# Nanobody mutants against a HIT domain-containing protein

The target is a HIT domain-containing protein from Sar.

Target sequence: MQEDTIFDKIIRKELPSTPIYEDELCYCFKDINPQAPIHYVLVPKNRDGLTQLSKAEDKHKDLLGHLMVAVSKIANQEPQLKKGYRLIINDGEYGGQTVFHLHIHIIGGVQLSWQTGAPQNC

Starting nanobody, numbered sequentially along the chain: EVQLVESGGGLVQPGGSLTLSCAASGFTVSDYLIAWYRQAPGKKRELVAGIARYGVIFYMDSVKGRFTISRDNAKNSVYLQMNSLRAEDTAVYYCATPDPRLMEYLLLEEAYVLWGQGTLVTVSS

Structure prediction before any mutation:
């Protein structure tokens, strides 16, 4: 069994969150430090070893596919995402990952620039 | 110079109210997540509430319904209105802001790089 992450605590309602979407496999909630007018975080309820995307194996196809379909459902329900949005999955240190529980940022509600992922000091 | 300065602490009876202030200088408070933490004697610091961009406000369950966080952009300040105070609310209260270079989740105390000096709240008969 893996140690609890902060997202495990959020899923179990031991820490507060503002829910956007939930089903048996995943939970989506508002980011507490939004970088755009819409900024959601979608997490699987059971990581099945997915601390990060680079740990994905063939057995994870159904879960990852479920997460992508959930993104589509969430975006279709959000008027501010109708003109488009961006998904960000941070993987590892250079990807800026700090919580080792697979999560998908859904960002939009504003025109997004091409400079997503630029080095912090540029 | 970049600072956060808390004020408004004091002695209050159970059931009473206090308003804490967090004044920022050297940066615009509305551009950042500003959180309140508290540390009771002998305990680790714990998150209380936060206010961020785009209308995001959150509270920990122990204070939800009793505390209200707000921001006054003209005064470059964040406030914590504390109502229905209990003995377990006794603590030093700090405001803090995370490292702006982090693009991740920010309930972890280690993500916070700028802290005020603290203001003591004592709830006792």
């Amino acid at each position: 069994m893996q140690e609890d992450t902060i997202f495990d605590k959020i899923i179990r309602k031991e820490l507060p969150s503002t829910p956007i979407y939930e089903d048996e496999l995943c939970y989506c909630f508002k980011d507490i430090n939004p970088q755009a007018p819409i900024h959601y975080v979608l997490v699987p309820k059971n990581r099945d070893g997915l601390t990060q995307l680079s740990k994905a194996e063939d057995k994870h196809k159904d879960l990852l596919g479920h997460l992508m379909v959930a993104v589509s459902k969430i975006a279709n329900q959000e008027p501010q995402l109708k003109k488009g949005y961006r998904l960000i999955i941070n993987d590892g240190e250079y990807g800026g990952q700090t919580v080792f529980h697979l999560h998908i940022h859904i960002i939009g509600g504003v025109q997004l620039s091409w400079q997503t992922g630029a080095p912090q000091n540029c | 110079e970049v600072q956060l300065v808390e004020s408004g602490g004091g002695l209050v009876q159970p059931g009473g109210s206090l308003t804490l202030s967090c004044a920022a200088s050297g940066f615009t408070v509305s551009d950042y997540l500003i959180a309140w933490y508290r540390q009771a004697p002998g305990k680790k610091r714990e998150l209380v509430a936060g206010i961020a961009r785009y209308g995001v406000i959150f509270y920990m369950d122990s204070v939800k319904g009793r505390f209200t966080i707000s921001r006054d952009n003209a005064k470059n300040s964040v406030y914590l209105q504390m109502n229905s105070l209990r003995a377990e609310d006794t603590a030093v209260y700090y405001c803090a802001t995370p490292d702006p270079r982090l693009m991740e989740y920010l309930l972890l105390e280690e993500a916070y790089v700028l802290w005020g000096q603290g203001t003591l709240v004592t709830v006792s008969s």

All structures and binding changes here come from computer predictions of each mutant's interface, not from measurements.

1. What happens when the starting binder takes serine in place of Arg53, phenylalanine in place of Leu106 and isoleucine in place of Leu107? Arg53 in CDR2 grazes target Pro34. In CDR3, Leu106 rests on target Asn33, and Leu107 on target Leu15 and Ile32. Result: Predicted affinity decreases, and the starting design stays. The mutant has no reliable modelled pose, so contacts cannot explain the loss.

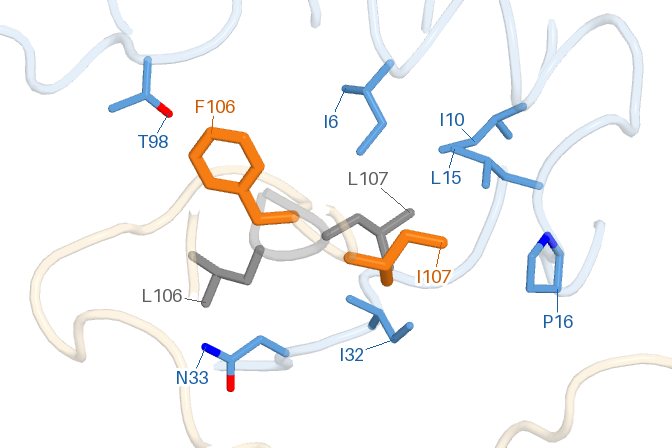
Isoleucine in place of Leu107 and phenylalanine in place of Leu106 near target Leu15, Ile32 and Asn33, with old side chains gray, new ones orange and target residues blue. Here and below, any dashes link polar atoms that lie close in one sampled model; the text goes by what most predictions agree on, which may be fewer bonds.

2. How does the binder fare with tyrosine in place of Arg101 and alanine in place of Leu106? These CDR3 residues respectively brush target Gln120 and lie against target Asn33. Result: The pair is computed to be favorable and is carried forward. Tyr101 meets target Gln120, Ala106 meets target Ile32, and binder Arg53 gains hydrogen bonds to target Gln35 and the Pro34 backbone. A smaller residue at 106 may let the loop settle, though neither mutation is tested alone.

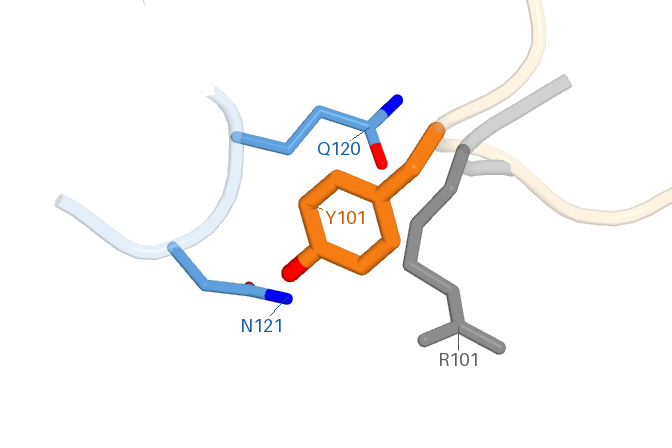
Tyrosine in place of Arg101, beside target Gln120 and Asn121.

3. What is the effect of histidine in place of Met103, phenylalanine in place of Glu104 and tryptophan in place of Leu108, all in CDR3? Met103 lightly touches target residues including Ile88 and His105, and Leu108 contacts target Ile6. Glu104 hydrogen-bonds to target Asn90, His103 and the backbone of Thr98 and Val99. Result: The mutant is predicted to bind far worse and is dropped. All three new side chains make only glancing contact. Phenylalanine cannot reproduce the carboxylate's hydrogen bonds, which probably contributes.

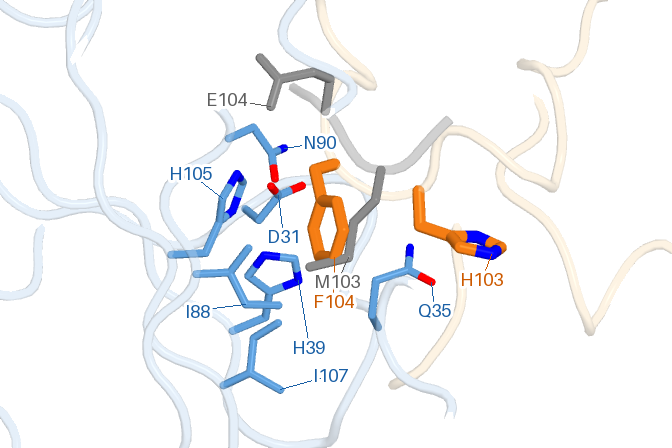
Phenylalanine in place of Glu104 and histidine in place of Met103, with target Asp31, Gln35, Asn90 and His105.

4. Does leucine in place of binder Arg53 help or hurt? In the best design so far, this arginine hydrogen-bonds to target Gln35 and the Pro34 backbone. Result: It is expected to hurt greatly, so arginine stays. Leucine only skims target Asn33 and Pro34, the binder shifts, and its Glu104 loses the bond to target Asn90. A branched, nonpolar side chain may be a poor match for this polar spot.

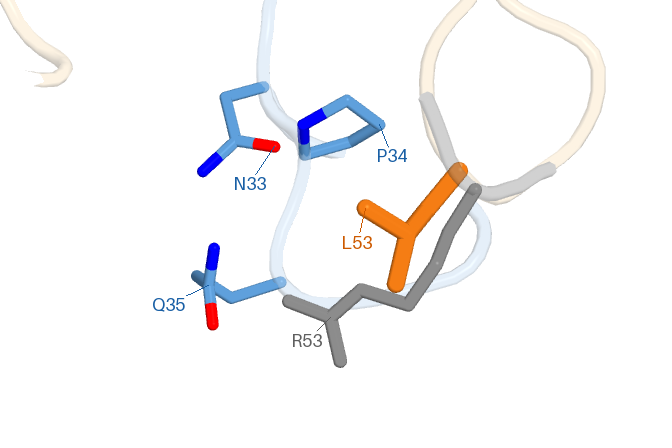
Leucine in place of Arg53, near target Asn33, Pro34 and Gln35.

5. What follows from asparagine in place of Leu33, isoleucine in place of Arg53 and threonine in place of Glu104? Leu33 in CDR1 leans on target Asn33, Arg53 bonds to target Pro34 and Gln35, and Glu104 bonds to the site around target Asn90 and His103. Result: Predicted affinity decreases sharply, and none is kept. No dependable pose emerges. Removing two hydrogen-bonding charged residues is a plausible cause, but the mutations cannot be separated.

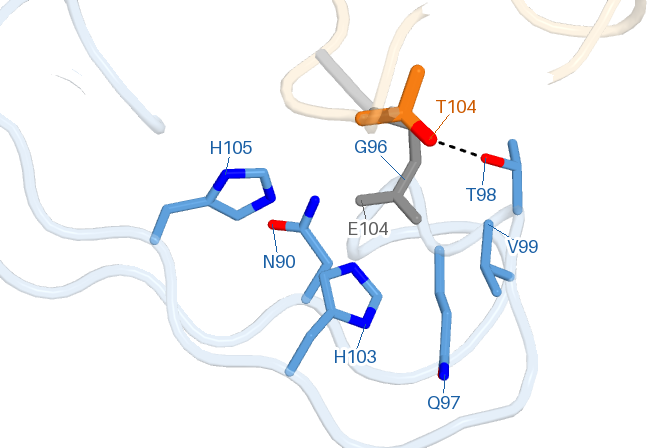
Threonine in place of Glu104, with target Asn90, Thr98, His103 and His105.

6. What about isoleucine in place of Leu33, aspartate in place of Arg53 and histidine in place of Leu102? The first two binder residues contact the target from Asn33 to Gln35, while Leu102 in CDR3 has no consistent partner. Result: The combination is computed to be unfavorable and is set aside. Ile33 still meets target Asn33, but Asp53 only grazes target Pro34. The binder moves, and its Glu104 loses target Asn90 and Gln97. The short, acidic aspartate probably cannot stand in for arginine, though its share is uncertain.

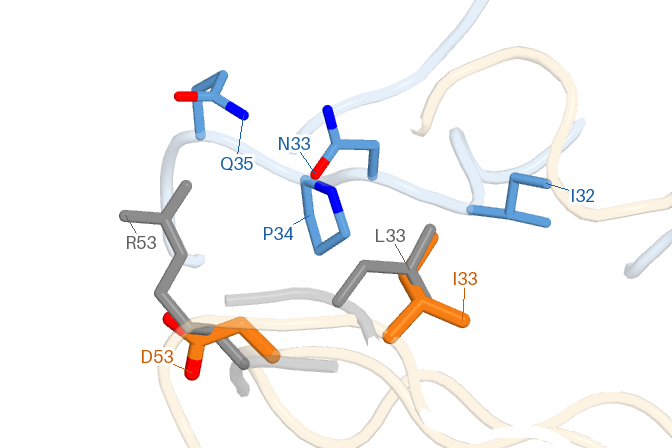
Aspartate in place of Arg53 and isoleucine in place of Leu33, along target Ile32 to Gln35.

7. How does CDR3 respond to arginine in place of Tyr101, tyrosine in place of Leu107 and glutamate in place of Leu108? Tyr101 contacts target Gln120, Leu107 covers target Ile6, Leu15 and Ile32, and Leu108 touches target Ile6. Result: Predicted affinity increases, making this the best design so far. The restored Arg101 bonds through its backbone to target Gln120, Tyr107 lies on target Ile6 and Leu15, and Glu108 keeps the Ile6 contact. Binder Met103 also gains target His39. An aromatic ring may suit the hydrophobic patch, but the credit belongs to the set.

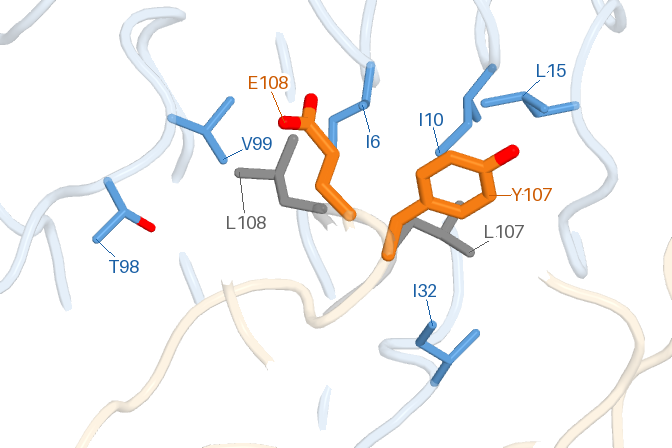
Tyrosine in place of Leu107 and glutamate in place of Leu108, with target Ile6, Ile10, Leu15 and Ile32.

8. What comes of alanine in place of Arg53, asparagine in place of Leu102 and aspartate in place of Glu104? Arg53 now only brushes target Pro34 and Gln35, Leu102 lacks a steady contact, and Glu104 bonds to target Asn90 and His103. Result: Predicted affinity is about the same, and the mutations are not adopted. Asp104 bonds to target Asn90, Thr98, His103, His105 and nearby backbone, while Ala53 and Asn102 hardly reach the target. Keeping the carboxylate seems to preserve the network, and Arg53 may have little to lose in this design.

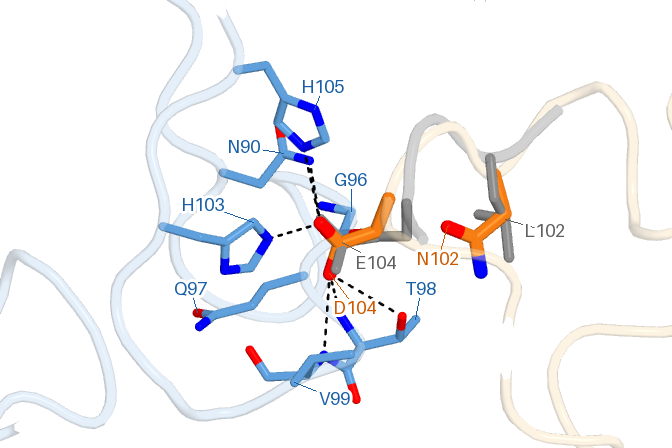
Aspartate in place of Glu104 and asparagine in place of Leu102, with target Asn90, Gly96, Thr98 and His103.

9. Do alanine in place of Pro98 and proline in place of Ala106 change the prediction? Both CDR3 residues lightly touch target Asn33, and Ala106 also skims target Ile32. Result: The pair is computed to be roughly neutral, so the best design so far stands. Pro106 sits against target Ile32 and Asn33, and Ala98 remains peripheral. The added contact apparently brings little net benefit.

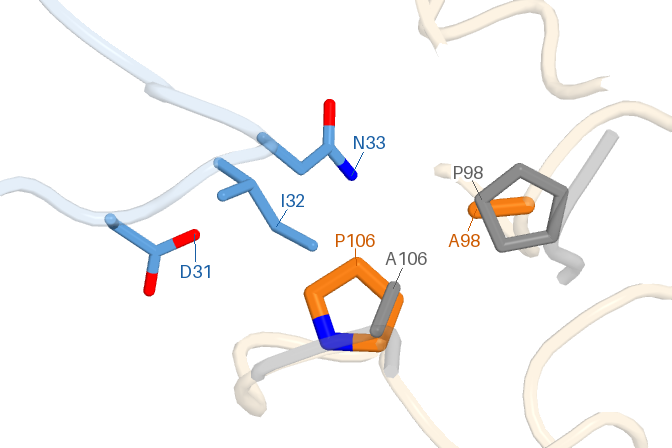
Proline in place of Ala106 and alanine in place of Pro98, beside target Asp31, Ile32 and Asn33.

10. How do glycine in place of Ala52 and isoleucine in place of Met103 perform? Ala52 in CDR2 grazes target Ile32 and Pro34. Met103 nestles among target Gln35, His39, Ile88 and His105, and its backbone bonds to target Asn90. Result: This mutant is predicted to bind worse and is discarded. Ile103 retains only target Gln35, and Gly52 has no stable contact. Long, flexible methionine probably reaches where branched isoleucine cannot, although the glycine may also matter.

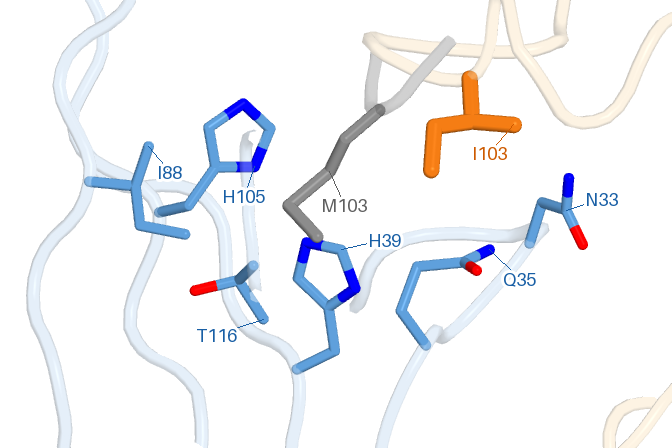
Isoleucine in place of Met103, with target Gln35, His39, Ile88 and His105.

11. What if the binder has arginine in place of both Glu104 and Tyr107? Glu104 bonds to target Asn90 and His103, and Tyr107 lies on target Ile6 and Leu15. Result: A large decrease in predicted affinity follows, and neither is kept. In a shifted pose, Arg104 bonds only to target Thr98. Arg107 contacts target Ile10, Leu15, Ile32 and the Pro16 backbone, but binder Leu33, Val56 and Met60 lose their usual contacts with target Asn33, Ile32 and Pro16. Reversing the charge at 104 likely conflicts with a site suited to hydrogen-bond acceptors.

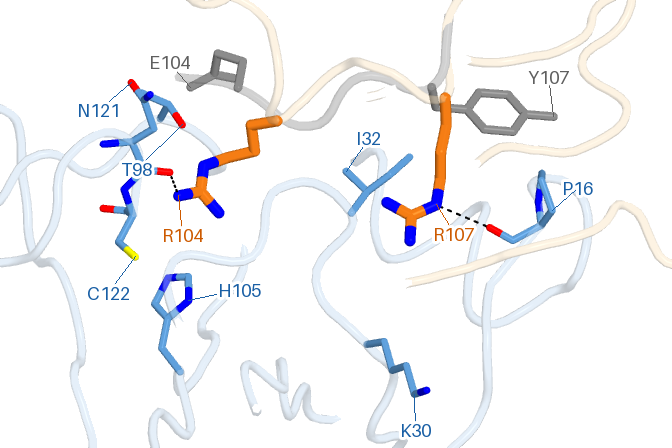
Arginine in place of Glu104 and Tyr107 near target Pro16, Ile32 and Thr98, with the old binder laid onto the new pose.

12. Where do methionine in place of Tyr54, tryptophan in place of Tyr59 and glycine in place of Tyr107 lead? In CDR2, Tyr54 covers target Pro34, Ala36 and Pro37, and Tyr59 brushes target Pro16. Tyr107 contacts target Ile6 and Leu15. Result: They are computed to be strongly unfavorable and are left behind. The binder cannot be placed with confidence, perhaps because two rings that covered nonpolar surfaces are gone.

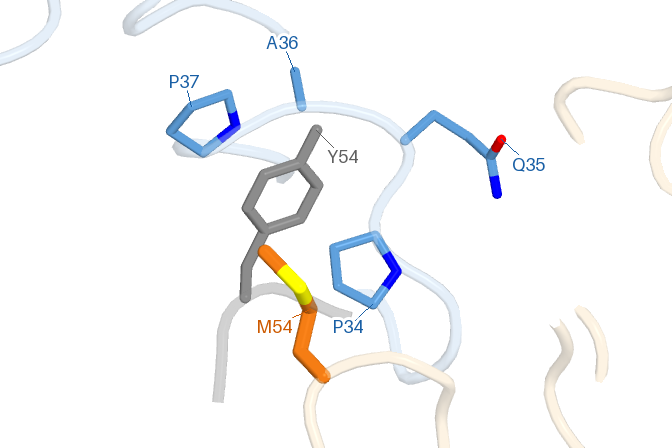
Methionine in place of Tyr54, along target Pro34 to Pro37.

13. What does glycine in place of Tyr105 do? This CDR3 tyrosine contacts target Ile6, Phe7, Ile10, Phe29, Asp31 and Ile32. Result: The mutation is expected to help and joins the best design so far. Gly105 merely grazes target Thr98, but binder Ala106 regains target Ile32, and Tyr107 gains target Ile10 and a hydrogen bond to the Pro16 backbone. Binder Met103 loses its backbone bond to target Asn90. Less bulk or more flexibility may let the neighboring residues fit better.

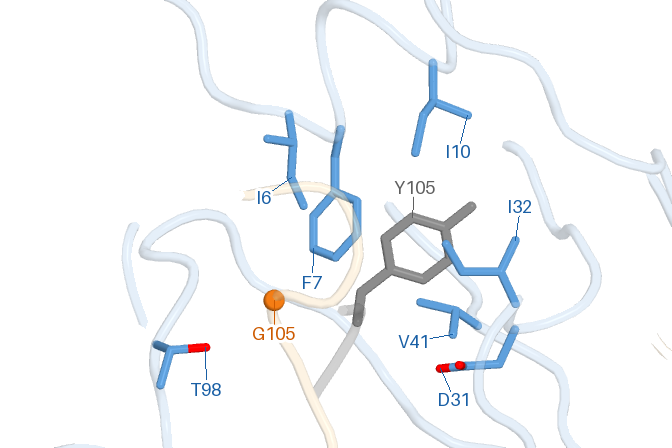
Glycine in place of Tyr105, with target Ile6, Phe7, Ile10, Ile32 and Thr98.

14. How does a mutant with threonine in place of Leu33, arginine in place of Phe58 and valine in place of Tyr107 compare? Leu33 meets target Asn33, Phe58 in CDR2 meets target Ile32, and Tyr107 spans target Ile6, Ile10, Leu15 and Ile32 while bonding to Pro16. Result: It is predicted to bind much worse and is not retained. Its pose is unresolved. Shrinking residue 107 and putting a charge beside target Ile32 could both undermine hydrophobic packing.

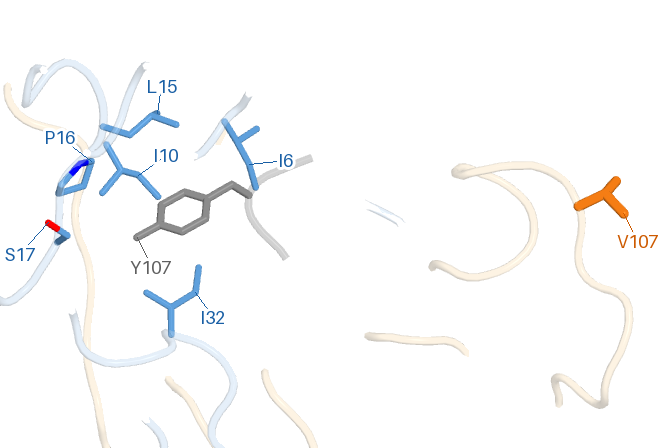
Valine in place of Tyr107 near target Ile6, Ile10, Leu15 and Pro16, with the mutant laid onto the earlier design's pose.

15. What happens with glutamine in place of Leu33, threonine in place of Ala52 and isoleucine in place of Tyr54? Leu33 rests on target Asn33, Ala52 skims target Ile32 to Pro34, and Tyr54 covers target Pro34, Ala36 and Pro37. Result: Predicted affinity decreases steeply, and the best design so far stays. No trustworthy pose is available. Losing the flat ring against the prolines may contribute, but no mutation is isolated.

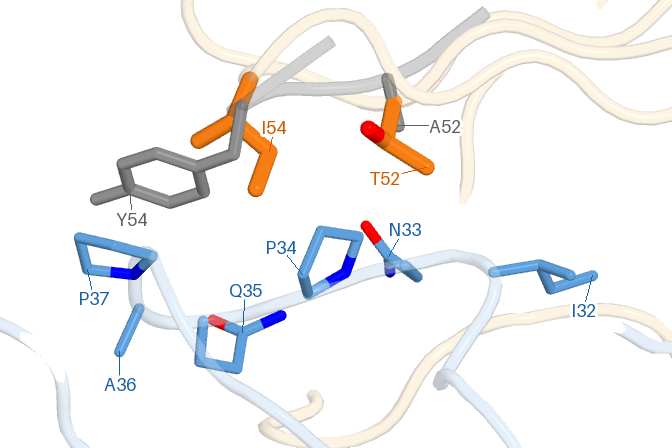
Isoleucine in place of Tyr54 and threonine in place of Ala52 along target Ile32 to Pro37, with the mutant laid onto the earlier design's pose.

The best design overall is mutant 13, which has a confidently modelled interface and is predicted to bind far better than the start. It carries glycine in place of Tyr105, alanine in place of Leu106, tyrosine in place of Leu107 and glutamate in place of Leu108.

Final sequence: EVQLVESGGGLVQPGGSLTLSCAASGFTVSDYLIAWYRQAPGKKRELVAGIARYGVIFYMDSVKGRFTISRDNAKNSVYLQMNSLRAEDTAVYYCATPDPRLMEGAYEEEAYVLWGQGTLVTVSS

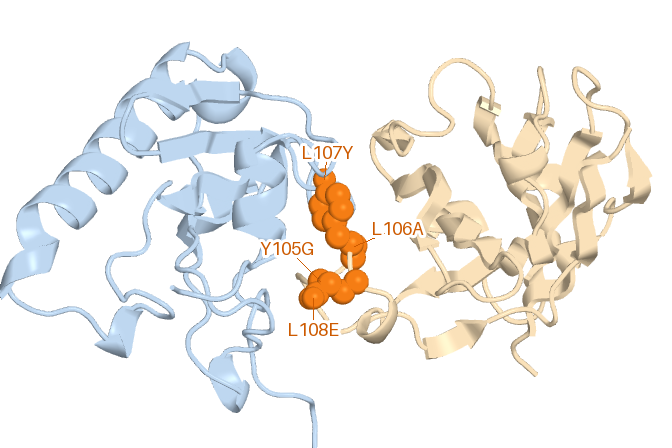
The whole final complex, with the target pale blue, the binder pale orange and side chains that differ from the start as orange spheres.

Against this target, the predictions favor a carboxylate at binder position 104, glutamate or apparently aspartate, to bond with target Asn90, Thr98, His103 and His105. They favor a long, flexible methionine at 103, reaching target His39 and Ile88, and glycine at 105 followed by a compact residue at 106. Tyrosine at 107 then covers target Ile6, Ile10, Leu15 and Ile32 and bonds to the Pro16 backbone. Binder Leu33, Tyr54, Val56 and Phe58 supply nonpolar and aromatic contacts from target Ile32 to Pro37, and framework Met60 meets target Pro16.

The predictions disfavor leucine at binder position 53. With less certainty, since these mutations come in groups, they also disfavor losing the acid at 104, isoleucine at 103, and removing the aromatic rings at 54, 58 or 107.